Student: The target is a DUF4142 domain-containing protein, with this sequence: MRGYLFLLLIALFFSGTGCDKDNTTDPAVIGELDKQFLLSAADDALFQVNAGQLAASGTTQKNIQDYGEEMTKDNTQAGQELQKLAGDRQVELPTTLSDERQQQLDSLAMQKSEGLDTLYLNQMIAIQERVVHMMEIEGASGKDPELKQWAEDRLPVVREFEERVKAMRE

The starting minibinder is: SMTKPQLRRLLRSHRRRHRMLVQALRFLKAPVAGDGEGQKKAASQIMLLEQAVERMGRKAVETKLALLAA

In silico complex, binder last:
Amino acid sequence: MRGYLFLLLIALFFSGTGCDKDNTTDPAVIGELDKQFLLSAADDALFQVNAGQLAASGTTQKNIQDYGEEMTKDNTQAGQELQKLAGDRQVELPTTLSDERQQQLDSLAMQKSEGLDTLYLNQMIAIQERVVHMMEIEGASGKDPELKQWAEDRLPVVREFEERVKAMRE
Amino acid sequence: SMTKPQLRRLLRSHRRRHRMLVQALRFLKAPVAGDGEGQKKAASQIMLLEQAVERMGRKAVETKLALLAA
Repeated sequence: MRGYLFLLLIALFFSGTGCDKDNTTDPAVIGELDKQFLLSAADDALFQVNAGQLAASGTTQKNIQDYGEEMTKDNTQAGQELQKLAGDRQVELPTTLSDERQQQLDSLAMQKSEGLDTLYLNQMIAIQERVVHMMEIEGASGKDPELKQWAEDRLPVVREFEERVKAMRE
Repeated sequence: SMTKPQLRRLLRSHRRRHRMLVQALRFLKAPVAGDGEGQKKAASQIMLLEQAVERMGRKAVETKLALLAA
């Protein structure tokens, strides 16, 4: 459901020539993007903390273990920042993973040694691509100035994480 | 509300996943001589799998009950 709503908002941005050209400054739509950003970013951060802990202790290659440790530390910090931003806006963030991220984490936990390396890298490539895109959309189209700034500041960091994890899968 | 065929598919999915999680947990808990570091590293994986086994077992029971009520 969360990802579907996000995709619909992207489609509306790219196909707006057939719609009423009157200014669409509906505060509910604008506030909904910021809220969905907080929920999605927090879910992704919580997943990356849990997956990173598993990768740091269970993968076979040092570079993957180190990446997992870094994802754990970075996303713990990001999660704390998101909690404060959400709390300041009276948005309640879940303390447990979404069903989709929980299934991904369970799949990681089932892997034997080298299988964990492969699955972690594949999952992290997908997550980093999603996180980069999410930061870009909030920065460009969000309405909350502080959330927009947070996403803009985060973007170069997560782009570097994406580059590194893609290079590891080679 | 889900239909009977949807519930049957979901039940099969939950039961299959539950079996896979149980097998993975049994593998990690099997004795491995002379690996104290491996035991420590497996502890968090074992804990996550124990939680997943419980969660998926509960989902399978709930799905079975829903199917019987449908």

Tutor: The structures and binding effects here are all predicted rather than measured, so they may be mistaken.

Student: The first round makes L21F in the binder's first helix and L49A in its second. What happens?

Tutor: The pair is inferior to the starting design by the score. Neither version docks convincingly, so contacts cannot say why. The start remains the parent, the design on which the next round builds.

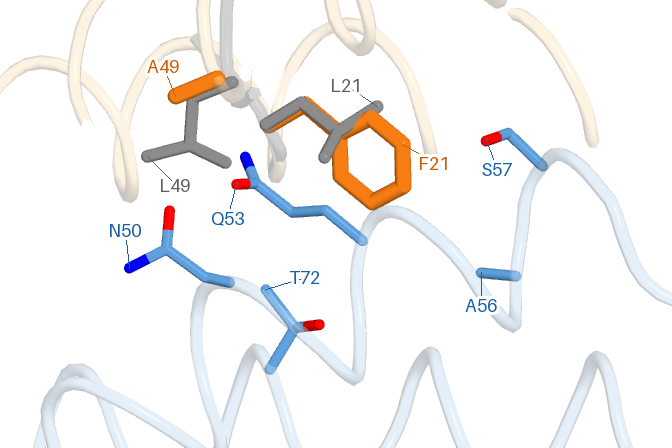
L21F and L49A near target N50, Q53 and S57, with the old binder overlaid on the new pose, old side chains gray, new ones orange and target residues blue. Dashes in these pictures mark polar contacts in a single prediction; the discussion ignores those that don't recur across predictions.

Student: What about R55G, in the second helix?

Tutor: It too is inferior by the score. Glycine tends to destabilize helices, which may contribute, but there is still no reliable pose to interpret.

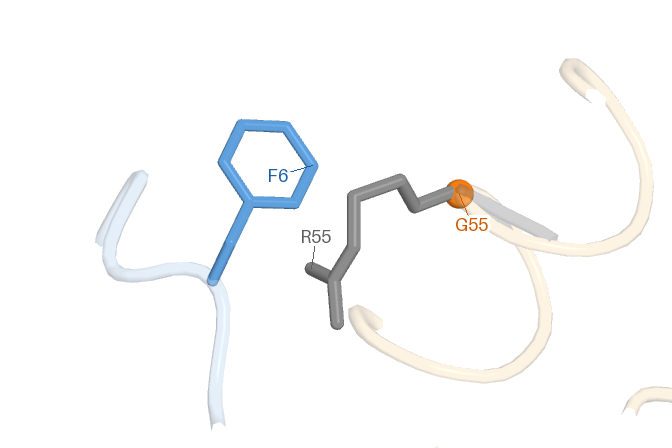
R55G and target F6, with the old binder overlaid on the new pose.

Student: And L21K with Q45H, one in each helix?

Tutor: By the score, this variant is inferior to the parent. Its placement on the target is also uncertain, and neither substitution can be singled out.

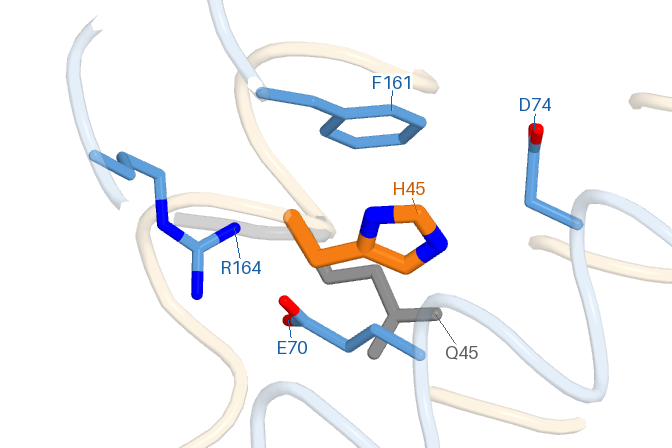
Q45H and target E70, D74, F161 and R164, with the old binder overlaid on the new pose.

Student: How does S44V, in the second helix, fare?

Tutor: It is far superior by the score and becomes the parent. The binder now has a defined pose, with V44 resting against target L54. Replacing a small hydroxyl side chain with a branched hydrocarbon probably gives that leucine a suitable nonpolar partner.

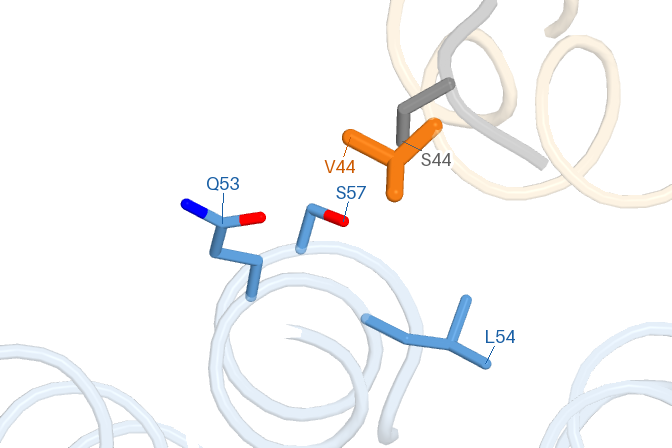
S44V with target Q53, L54 and S57.

Student: What do L48F and R55I do further along that helix?

Tutor: Together they are far inferior by the score. In the parent, L48 nestles among target L54, L105 and A109, while R55 lies against target Q102 and forms a salt bridge with D106. With a bulkier ring at one site and no charge at the other, the pose becomes uncertain. Either change could be responsible.

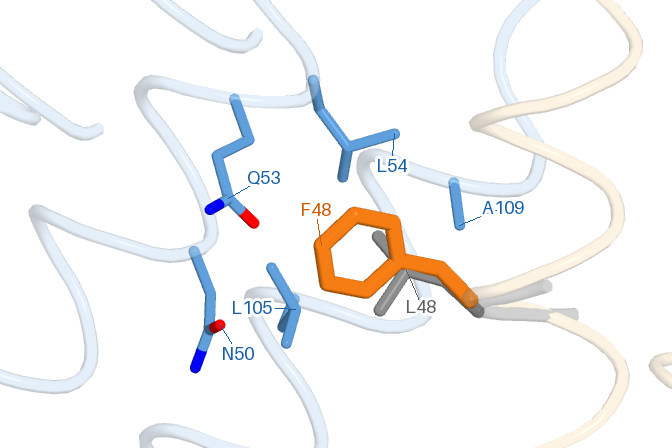
L48F with target N50, Q53, L54, L105 and A109.

Student: And R55N alone?

Tutor: That is also far inferior by the score, and the binder again lacks a dependable placement. Asparagine is polar but short and neutral, which suggests that arginine's reach and positive charge matter opposite target D106.

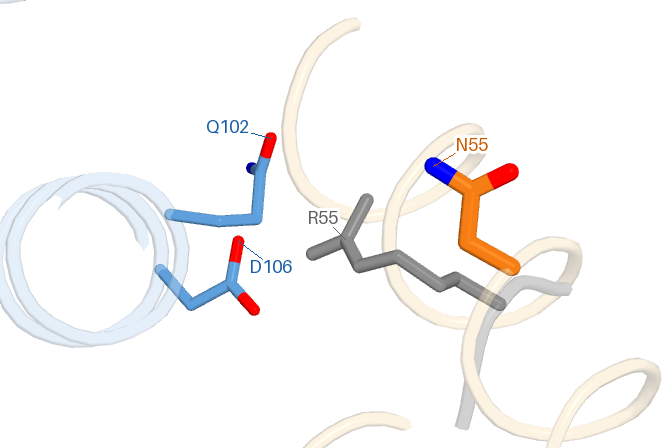
R55N with target Q102 and D106.

Student: What comes of V44Q?

Tutor: The result is far inferior by the score. Valine's contact with target L54 gives way to an unsettled pose. Glutamine is larger than serine, so size alone seems insufficient here, and a nonpolar surface is the likelier requirement.

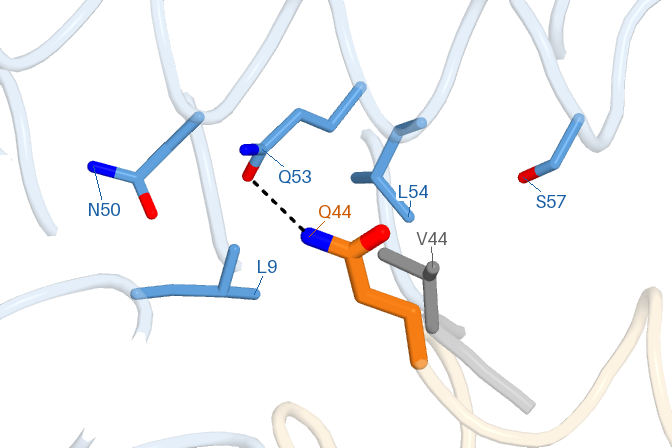
V44Q with target N50, Q53, L54 and S57.

Student: This round pairs L21A in the first helix with M56L in the second. How does it compare?

Tutor: It is far superior by the score, and both substitutions join V44 in the parent. L21 lay against target M110, which A21 only grazes. L56 brushes target D106, whereas M56 had no consistent contact. Elsewhere, binder R17 now meets target Q103, and binder M20 meets target M110. The smaller alanine may let the first helix settle more favorably, but the credit belongs to the pair.

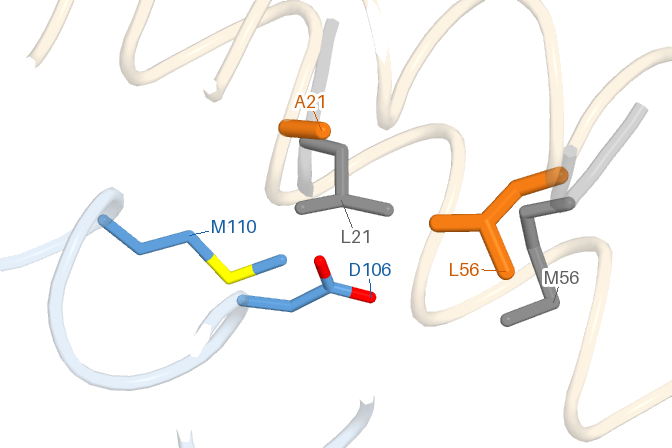
L21A and M56L with target D106 and M110.

Student: What about Q51R, in the second helix?

Tutor: By the score it is inferior. Neither the glutamine nor the arginine keeps a contact with the target, so the contacts leave this unexplained.

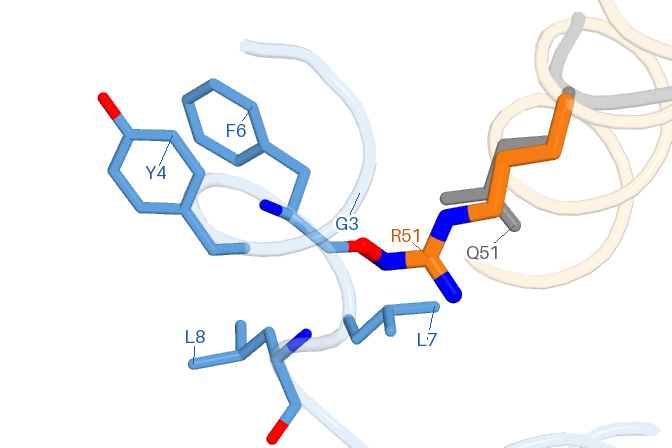
Q51R with target Y4, F6, L7 and L8.

Student: What happens with V44S on this parent?

Tutor: Returning to serine is far inferior by the score. Valine sits against target Q53 and L54, while serine only skims L54 and S57. The nonpolar contact appears to matter even with A21 and L56 present.

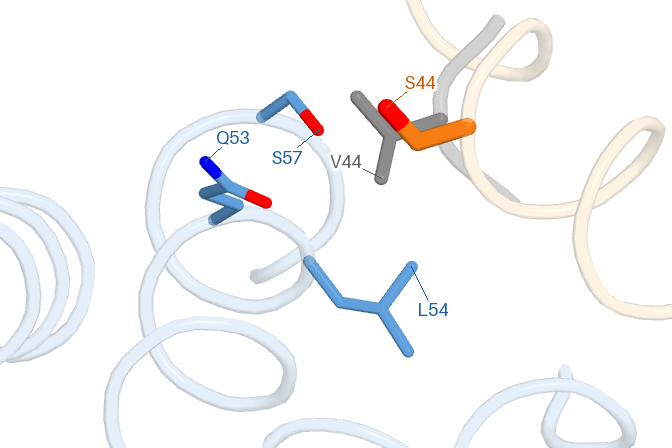
V44S with target Q53, L54 and S57.

Student: And P31E, in the first helix?

Tutor: This one is far superior by the score and is carried forward. Proline had no lasting target contact, and glutamate only just reaches target S113. Binder K41 gains a backbone hydrogen bond to target S57, while binder L48 loses contact with target A109. Proline lacks the amide hydrogen used in helical hydrogen bonding, so its removal may matter more than anything the glutamate touches.

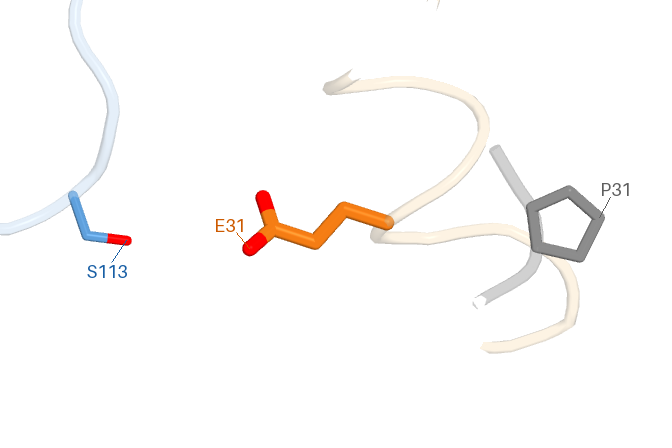
P31E and target S113, with the old binder overlaid on the new pose.

Student: How do R17T and A21W, both in that helix, turn out?

Tutor: They are far inferior to the new parent by the score. Threonine gives up R17's hydrogen bond and packing with target Q103. Tryptophan presses against target D106 and M110, where alanine only grazed M110. Binder L48 regains target A109, but binder F27 loses target K112. The large ring may displace the helix, though this round cannot separate the two substitutions.

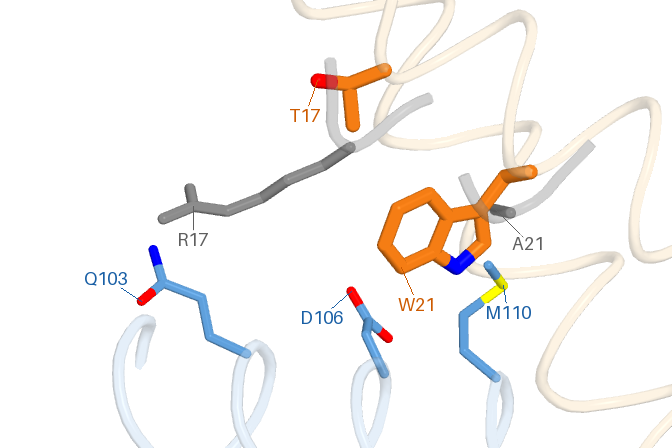
A21W and R17T with target Q103, D106 and M110.

Student: What does M47R do in the second helix?

Tutor: It is about level by the score, so the parent stays. Methionine had no regular target contact, and arginine lightly touches target N50 and Q53. A salt bridge also appears between binder K59 and target D99, without evident net benefit.

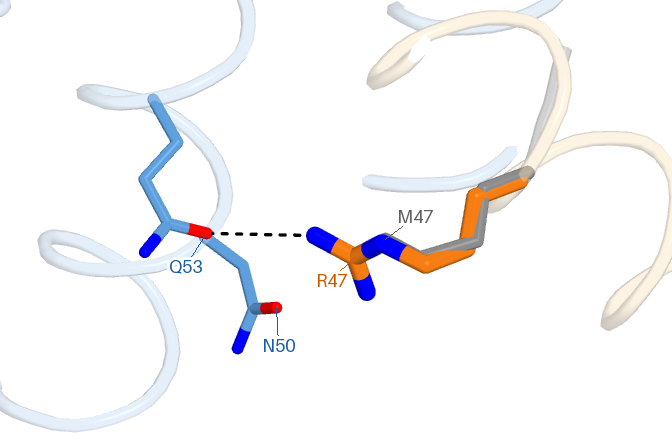
M47R with target N50 and Q53.

Student: And A24W with L48W, one in each helix?

Tutor: The combination is far inferior by the score. W24 keeps alanine's contact with target M110 and adds K112. W48 retains target L105, adds A109 and hydrogen bonds to D106, but loses L54. Binder Q45 also loses target L54, and binder K41's bond to target S57 disappears. The added bulk plausibly shifts the second helix away from that patch, although either ring could be the cause.

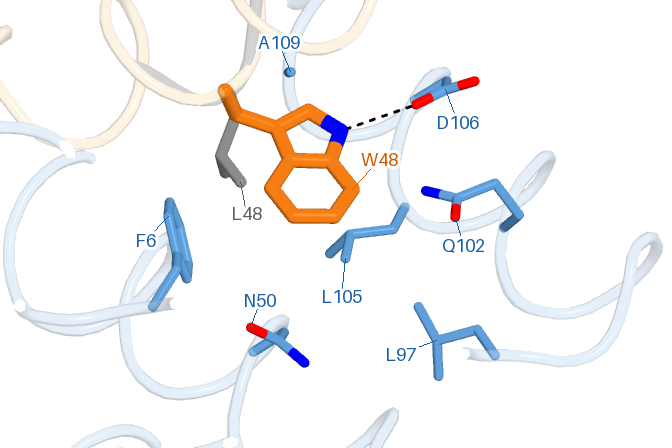
L48W and target Q102, L105, D106 and A109, with the old binder overlaid on the new pose.

Student: What about L48F paired with R55S?

Tutor: By the score, that is far inferior. F48 keeps leucine's contacts with target L54 and L105 and adds N50. S55 loses both target Q102 and the salt bridge to D106, and binder K41's backbone bond goes too. Given R55N, losing the arginine could be explanation enough, so the effect of phenylalanine itself remains unknown.

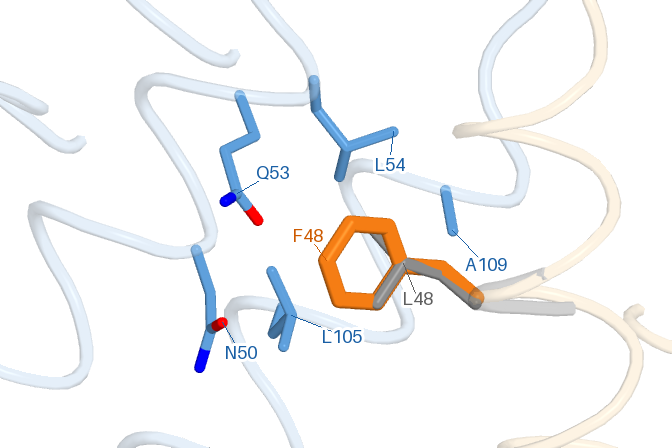
L48F with target N50, Q53, L54, L105 and A109.

Student: How does V44Y compare?

Tutor: It roughly ties with the parent by the score, and valine stays. Tyrosine covers target Q53 and L54 as valine does, extends to N50, and hydrogen bonds to N50 and Q53. Binder L48 regains target A109, while binder K41 loses its bond to target S57, so gains and losses may cancel.

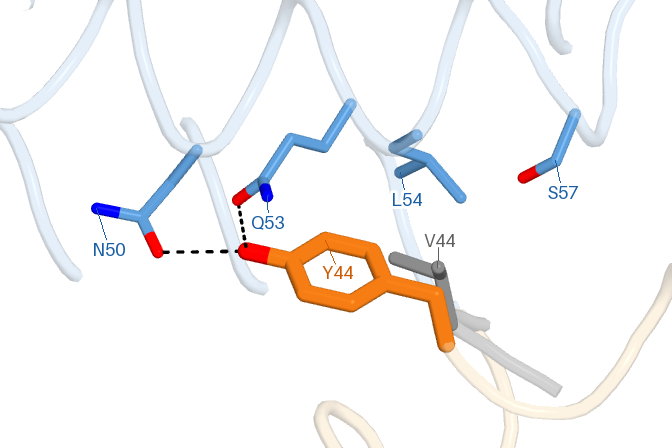
V44Y with target N50, Q53, L54 and S57.

Student: And V44F?

Tutor: Again there is little difference by the score, and the parent is kept. Phenylalanine adds target N50 to valine's Q53 and L54, with the same trade at binder L48 and K41. It lacks tyrosine's hydroxyl yet fares similarly, suggesting that nonpolar contact counts for more here than the extra hydrogen bonds.

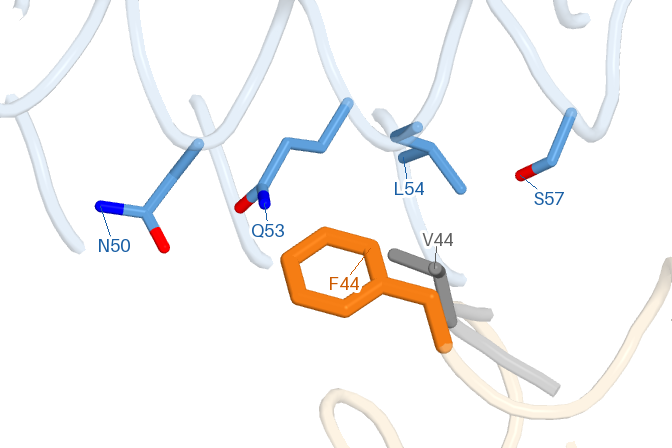
V44F with target N50, Q53, L54 and S57.

Student: What comes of M20W with A21W, neighbors in the first helix?

Tutor: They are far inferior by the score. Binder M20 rested on target M110, but W20 finds no stable partner, while W21 goes beyond alanine's light touch to lie against target D106 and M110. Binder L48 gains target A109, and binder K41 loses its backbone bond. Both variants containing W21 fare badly, which hints at crowding, but neither isolates it.

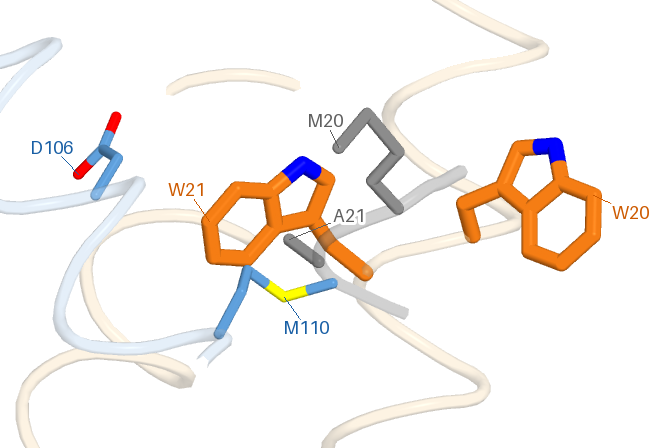
A21W and M20W with target D106 and M110.

Student: And R17S on its own?

Tutor: It is about equal to the parent by the score and is not adopted. Serine loses the hydrogen bond and packing with target Q103 and only brushes target M110, so those arginine contacts seem dispensable. That makes A21W the likelier culprit in its pairing with R17T, although serine is an imperfect stand-in for threonine.

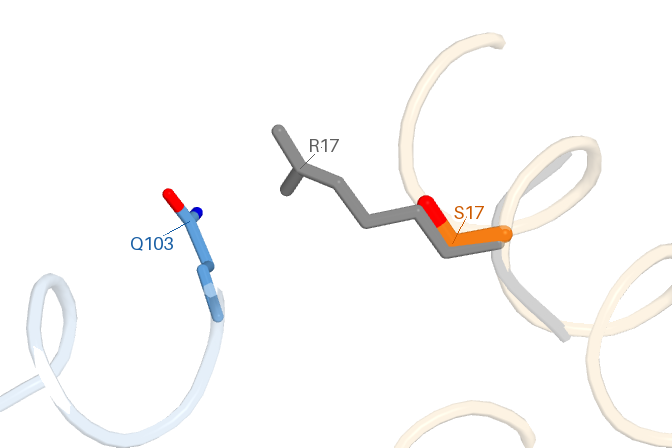
R17S with target Q103.

Student: Which design is best overall?

Tutor: The one carrying L21A, P31E, S44V and M56L. It is far superior to the start by the score, and its interface is predicted with confidence. Its sequence is: SMTKPQLRRLLRSHRRRHRMAVQALRFLKAEVAGDGEGQKKAAVQIMLLEQAVERLGRKAVETKLALLAA

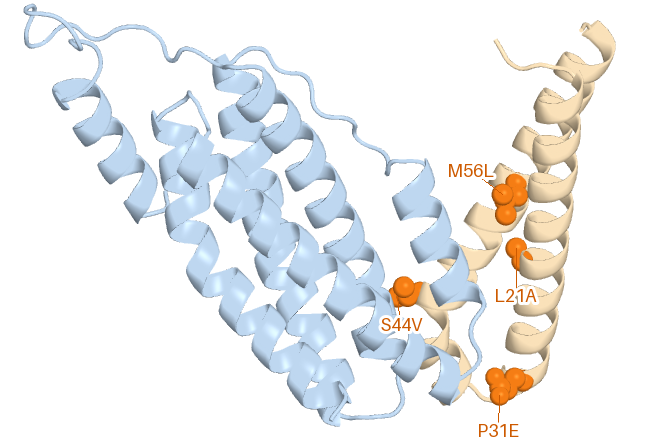
The whole final complex, with the target pale blue, the binder pale orange and side chains that differ from the start as orange spheres.

Student: So what does this target want from a binder?

Tutor: The predictions most clearly favor two features of the binder's second helix. One is a hydrophobic side chain at 44 against target L54, where valine, phenylalanine and tyrosine serve about equally. The other is arginine at 55, pairing with target D106. Between them, binder L48 covers target L54 and L105, and binder L49 covers target A109 and M110. Binder Q45 lies against target L54 and A109 and hydrogen bonds to the backbone of A109 and Q111. None of those three binder positions is varied alone, so their requirements are less certain.

In the first helix, M20 and A24 meet target M110, and F27 meets target K112. The predictions favor alanine at 21 together with leucine at 56, and glutamate over proline at 31, while 17 and 47 tolerate the single substitutions tried. They disfavor serine or glutamine at 44, neutral replacements at 55, arginine at 51, and the combinations that put tryptophan at 20, 21, 24 or 48. Extra contacts alone do not ensure stronger predicted binding, so the safer course is to preserve the nonpolar fit around target L54 and M110 and the charge pair at D106.